How do you get a small helical protein to grip a surface where greasy side chains lie among charged ones? That is the problem posed by this site on the putative catalytic core domain of a bacterial MazG NTP pyrophosphohydrolase: covering hydrocarbon is favorable, but taking water away from a charge has a cost. The structures here are computed, and every change in binding is predicted rather than measured.

Target: MALNHRAIGLANELGELSEIIVKIKKLPINNSKRINIIEELGDMCWYLAGVARFLGQDIKPKKVLQYQIHNASDLHQLITKMAIQIGKITEIIKAATYFGKPINCKELSTAFDKLVFAISYLCKTINVSLEAVLKKNIDKLRIRYPEKFTEEKALNRDRSQERKALSK

Starting 66-residue minibinder: MLKFKFDFDSDSDDDFKKIKKKLKSMSYDELYAALPEVFELISGSFKSINLAFYILYEISELLKNR

Modelled complex:
Amino acid sequence: MALNHRAIGLANELGELSEIIVKIKKLPINNSKRINIIEELGDMCWYLAGVARFLGQDIKPKKVLQYQIHNASDLHQLITKMAIQIGKITEIIKAATYFGKPINCKELSTAFDKLVFAISYLCKTINVSLEAVLKKNIDKLRIRYPEKFTEEKALNRDRSQERKALSK
Amino acid sequence: MLKFKFDFDSDSDDDFKKIKKKLKSMSYDELYAALPEVFELISGSFKSINLAFYILYEISELLKNR
């Protein structure tokens, strides 16, 4: 099964998140950056949901037993951990896409779990639940849903009207 | 309009395959009309929220591909 759209999306959202995180020089994270981080985590989860579906798993919080983010450097290291796991996910999917190799579901599940853990850790850092991150992302789609689907429907209507005109 | 019910008690791969097949059989207007029901899944458990992500992605892809 090719999951390449999901892997590309994960990599893109990691880039967007990293642009925010590298600008954070001290804790606590200001509210403007906190809101932007929540949005990018939600977008990351949008693409990660396809990997979760393939694995027969759900995106849900991992328990963070010992919180260790004390400064900006610790936060930057967390982003590096996310990048490592997204890189592993991308490598597994790339091998299946380009070389026809079967997906190693154990390795994919391990990278998925470690990524969800890192996401859960960042959620704790910015004092937001993973549940809220997911719900806000879906609510964003709900707000945009008439505009997005109205544009698609209008395009189809224009093509239908053009065909009628040509046939008369 | 089309009314769409999801089985929230199931987590098997076969159930997701059934959902995908049903979505592929639906017309453009039927897919559009199903969205309010899908958005209501955000009120539920993590399973329901994850299902909403899956279905919204599949609907988006189907509407793009025509």

Round 1 makes the edit Y57N in the binder's third helix, and predicted affinity rises. The tyrosine packs against target Arg6 and Trp46. Asparagine keeps the Trp46 contact, reaches target Ala49, and hydrogen-bonds to Arg6 and the Trp46 backbone. A compact amide seems to suit this partly polar spot, though the pose also shifts. This becomes the baseline, the design that later edits build on until one outperforms it.

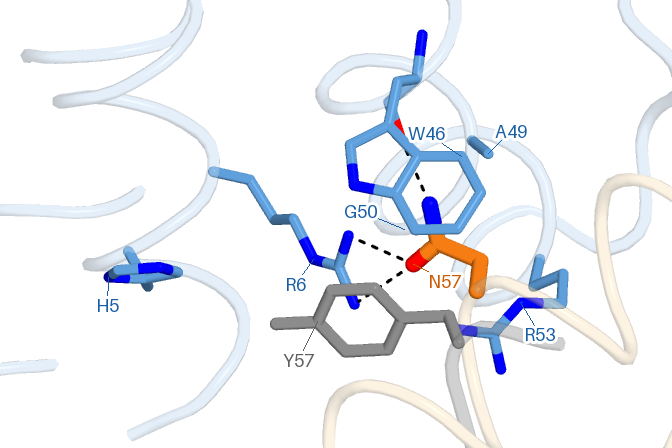
Y57N beside target Arg6, Trp46 and Ala49, with the old side chain gray, the new one orange and target residues blue. Throughout, dashed lines are the polar contacts of just the one model drawn; the text follows the consensus of the predictions, so the two can differ.

Round 2 combines Y32F in helix 2 with I42Y in the following loop, and underperforms badly in silico. Binder Tyr32 lies against target Phe149 and Lys153 and hydrogen-bonds to the Thr150 backbone, while binder Ile42 touches target Ile138. The variant cannot be placed reliably, so the missing hydroxyl and the added bulk both remain suspects.

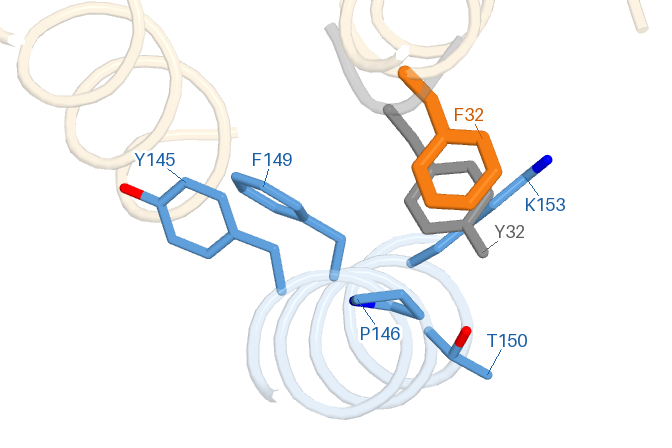
Y32F near target Phe149, Thr150 and Lys153.

Round 3 tries Y28L and Y32E in helix 2 with L56V in helix 3. Predicted affinity falls sharply. In the baseline, binder Tyr28 meets target Lys153, Asn156 and Arg157, and binder Leu56 spans target Trp46 and Ile138. Removing both rings and shortening the leucine plausibly costs too much packing, but there is no dependable pose to check.

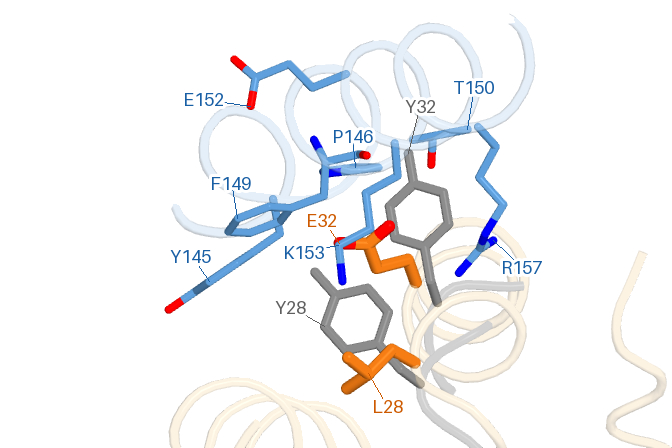
Y32E and Y28L near target Phe149, Lys153 and Arg157.

Round 4 makes the loop edit I42L, and the modelled interface deteriorates. Either isomer touches target Ile138, but binder Phe39 loses its contact with target Leu141. Moving the side chain's branch point may disturb that neighboring ring.

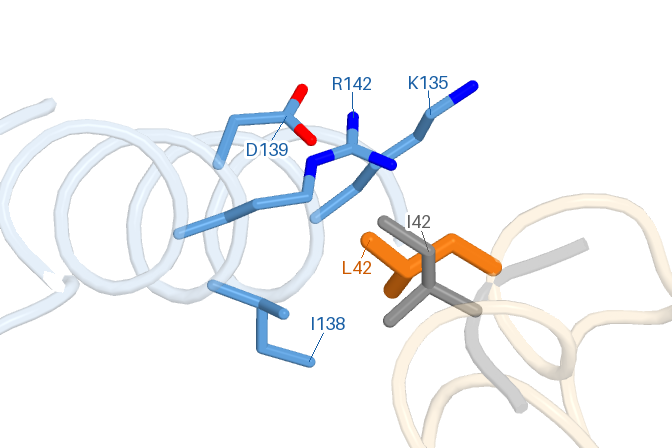
I42L near target Lys135, Ile138 and Arg142.

With Y28A in helix 2 and E61K in helix 3, round 5 underperforms in silico. Alanine gives up the tyrosine's packing and its hydrogen bond to target Asn156. Binder Glu61 forms a salt bridge with target Arg6, whereas lysine puts a positive charge beside that arginine. Either edit could account for the loss.

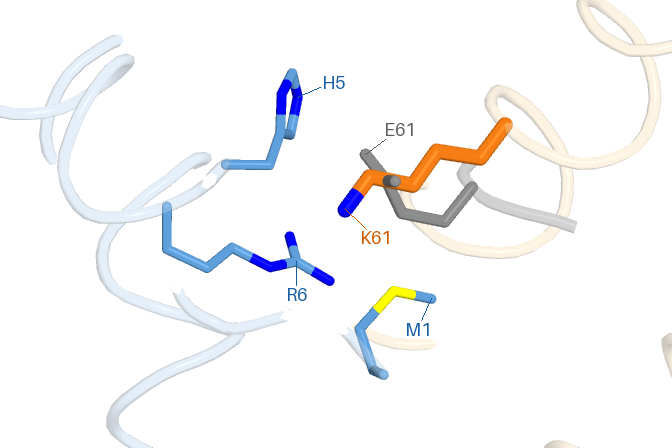
E61K near target Met1, His5 and Arg6.

Round 6 brings together Y28F, E58Q in helix 3 and R66F at the C-terminus, and predicted affinity drops steeply. The edits remove the hydroxyl of binder Tyr28 and the charge that pairs binder Glu58 with target Arg53, while binder Arg66 has no stable contact to lose. Lost polar interactions are a reasonable guess, but the variant's placement is too uncertain to tell.

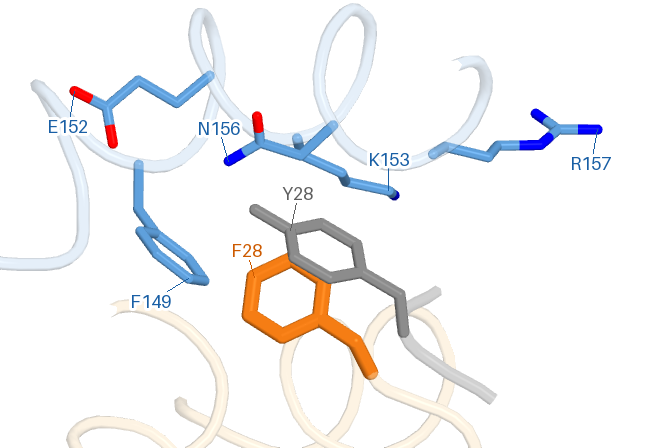
Y28F near target Lys153, Asn156 and Arg157, with the variant laid onto the earlier design's pose.

In round 7, I42V in the loop accompanies S60E in helix 3, and the modelled interface improves. Serine touches only target Trp46. The longer glutamate keeps that contact, forms a salt bridge with target Arg144, and both packs against and hydrogen-bonds to target Tyr145. Valine retains target Ile138 and adds Lys135. The glutamate offers the more obvious explanation, but neither edit is tested alone, and both join the baseline.

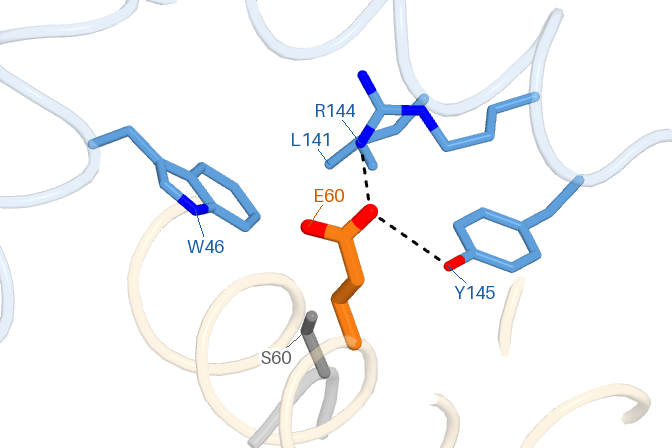
S60E among target Trp46, Leu141, Arg144 and Tyr145.

Round 8 tests Y54L in helix 3, and predicted affinity is essentially unchanged. The tyrosine rests on target Ala49, Ala52 and Arg53, with hydrogen bonds to Asp58 and the Gln57 backbone. Leucine lacks those bonds but still touches Ala49, Arg53 and Asp58. The pose shifts, and new hydrogen bonds, such as binder Ser43 to target Arg142, may compensate. The baseline keeps its tyrosine.

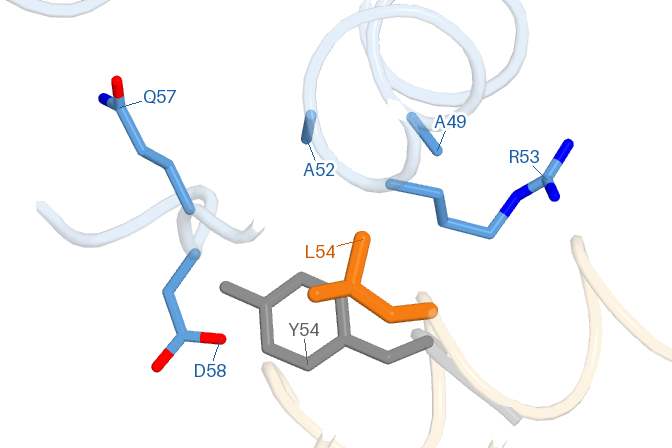
Y54L near target Ala49, Arg53 and Asp58, with the old binder laid onto the new pose.

Round 9 introduces L35N in helix 2, and the modelled interface deteriorates severely. Leucine lies against target Tyr145, which asparagine only grazes, and the salt bridge from binder Glu60 to target Arg144 disappears too. As a lone edit, this is good evidence that the aromatic ring favors a nonpolar partner here.

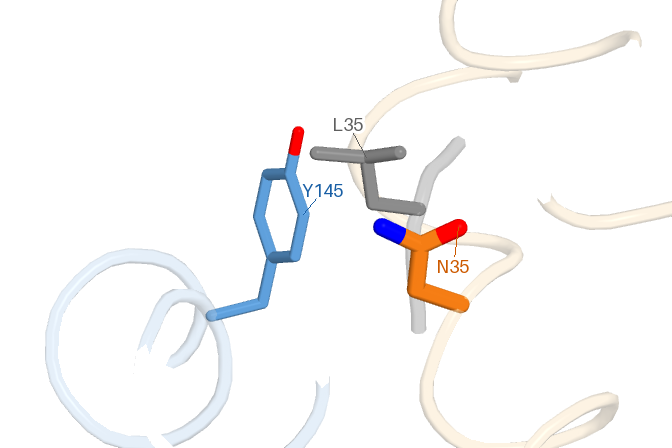
L35N beside target Tyr145.

Round 10 combines F39Y in helix 2 with I49W and N57L in helix 3, and underperforms by a wide margin in silico. Binder Phe39 covers target Ile138, Leu141 and Arg142, while binder Ile49 fits against target Glu131, Leu134 and Lys135. Larger residues could crowd both sites, and leucine cannot reproduce the side-chain hydrogen bonding of binder Asn57. No trustworthy pose emerges to separate these possibilities.

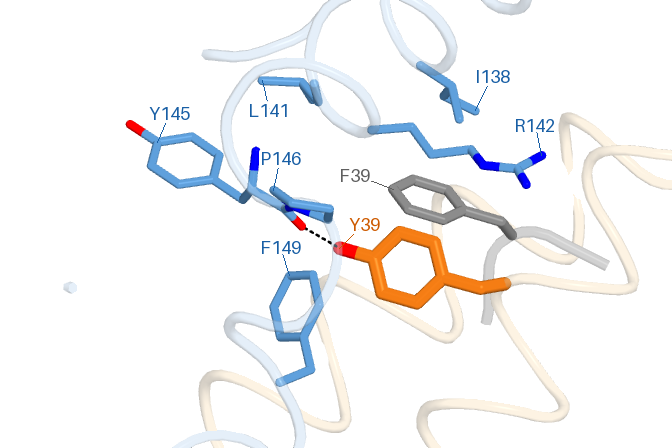
F39Y near target Ile138, Leu141 and Arg142.

The edits in round 11 are F39H, N57D and E58K, and predicted affinity falls a long way. In a shifted pose, histidine keeps target Arg142 but loses Ile138 and Leu141. Aspartate makes a salt bridge with target Arg6 but drops the hydrogen bond to the Trp46 backbone, and lysine finds no lasting partner. A new ion pair apparently cannot offset the other changes.

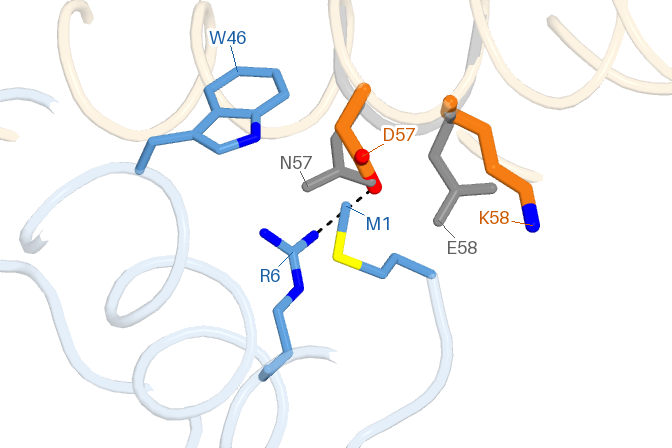
N57D and E58K near target Met1, Arg6 and Trp46, with the old binder laid onto the new pose.

Round 12 pairs F16V in helix 1 with N65T at the end of helix 3, and outperforms the baseline in silico. Valine touches target Arg53, as phenylalanine does, and neither residue at binder position 65 makes a steady contact. Elsewhere, binder Glu58 takes over the salt bridge to target Arg6 from binder Glu61 and hydrogen-bonds to the backbone of target Met1. The edited residues' own contacts do not explain the gain. Both edits are carried forward.

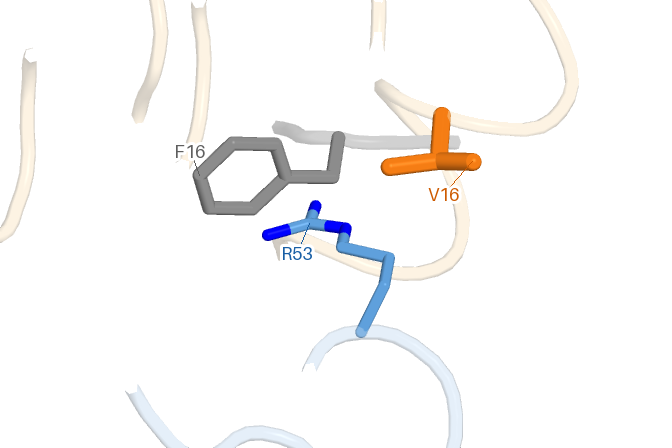
F16V beside target Arg53.

Round 13 applies Y54L to this newer baseline, and predicted affinity falls. Tyrosine now lies on target Gly50 and Arg53, whereas leucine meets Ala49 and Arg53. As the pose shifts, binder Val16 loses target Arg53, and binder Lys20 brings a like charge close to it. An edit that is neutral in one background can be costly in another.

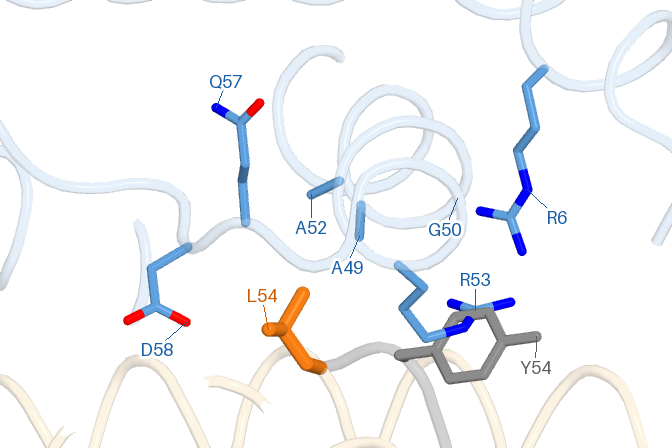
Y54L near target Ala49, Gly50 and Arg53.

With P36Q in helix 2, round 14 performs about level with the baseline in silico. Glutamine preserves proline's contact with target Glu147 and adds a hydrogen bond to the Tyr145 backbone. However, binder Asn57 loses its bond to target Arg6, so the changes may cancel. The edit is not kept.

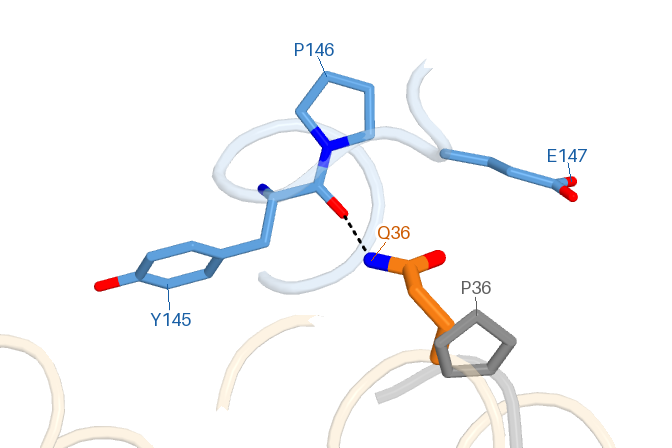
P36Q near target Tyr145, Pro146 and Glu147.

Round 15 makes N50I in helix 3, and the modelled interface deteriorates. Asparagine sits against the target loop at Asp58 and Ile59 and hydrogen-bonds to the Ile59 backbone. Isoleucine touches target Leu134 instead. That greasy contact seems a poor exchange for a specific backbone bond.

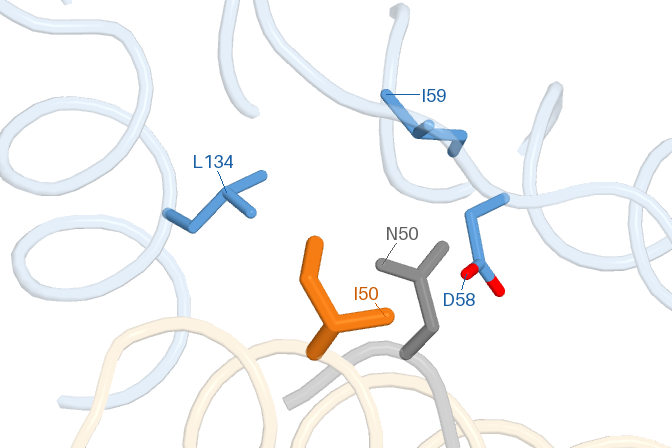
N50I near target Asp58, Ile59 and Leu134.

Round 16 joins P36D in helix 2 to A52Q and F53L in helix 3, and predicted affinity rises. Aspartate only brushes the target loop around Glu147, while glutamine reaches target Ile138, which alanine does not. Leucine keeps target Trp46 and Ala49 but gives up the phenylalanine's contacts with Cys45, Leu134, Asn137 and Ile138. Perhaps the ring is a tight fit, though no edit can be credited individually. All three enter the baseline.

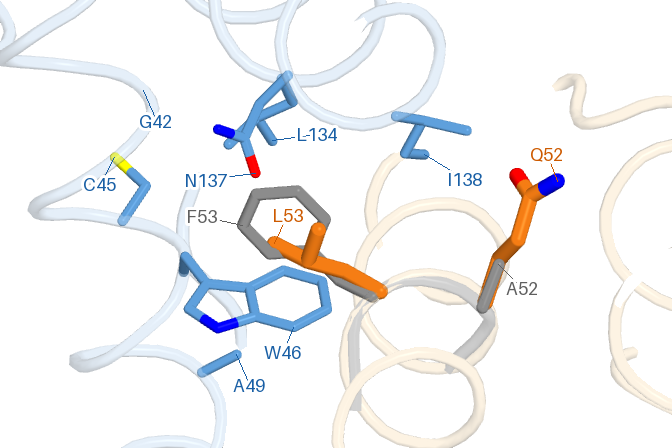
F53L and A52Q near target Trp46, Ala49 and Ile138.

Round 17 tries Y32K, L53F and Y54L, and underperforms heavily in silico. Binder Tyr32 packs along target Tyr145, Pro146 and Lys148 and hydrogen-bonds to the Pro146 backbone, whereas lysine hardly engages that loop. Phenylalanine regains its earlier contacts, and binder Leu54 trades target Gly50 and Arg53 for Ala49 and Asp58. The pose shifts, and binder Asp13 and Val16 also lose target Arg53. Losing both tyrosines plausibly hurts, but the restored phenylalanine may share the blame.

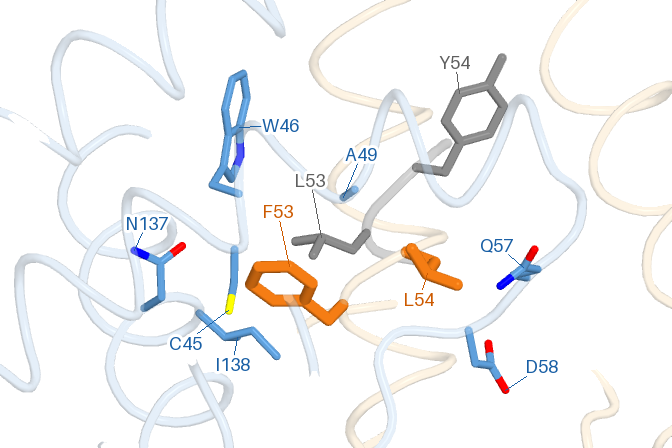
L53F and Y54L near target Trp46, Ala49, Asp58 and Ile138.

The best design overall comes from round 16 and carries F16V, P36D, I42V, A52Q, F53L, Y57N, S60E and N65T. It far outperforms the starting binder in silico, and its interface is predicted with confidence.

Final sequence: MLKFKFDFDSDSDDDVKKIKKKLKSMSYDELYAALDEVFELVSGSFKSINLQLYILNEIEELLKTR

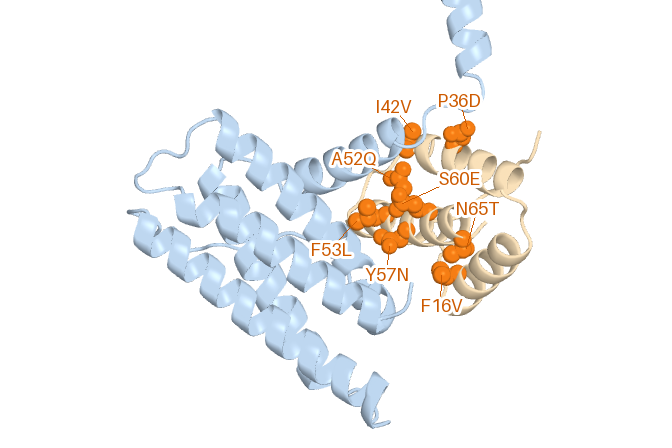
The whole final complex, with the target pale blue, the binder pale orange and side chains that differ from the start as orange spheres.

For this target, the predictions favor a nonpolar core of well-matched size. Binder Phe39, Phe46, Ile49 and Leu56 cover the target helix running from Leu130 to Arg142, while binder Leu53 meets target Trp46 and Ala49. Against the target loop that begins at Tyr145, binder position 35 calls for a hydrophobic side chain. Tyrosine looks preferable at 32, although it is only ever replaced alongside other edits.

Around that core, the models favor polar groups with specific partners: asparagines at binder positions 50 and 57 for the target backbone, glutamate at 60 for target Arg144 and Tyr145, and acids at 11, 13 and 58 for target Arg53 and Arg6. They argue against asparagine at 35, isoleucine at 50, and leucine at 42 or, in the later background, at 54. On the weaker evidence of combined edits, they also discourage extra bulk at 39, 42 and 49, and lysines facing target Arg6.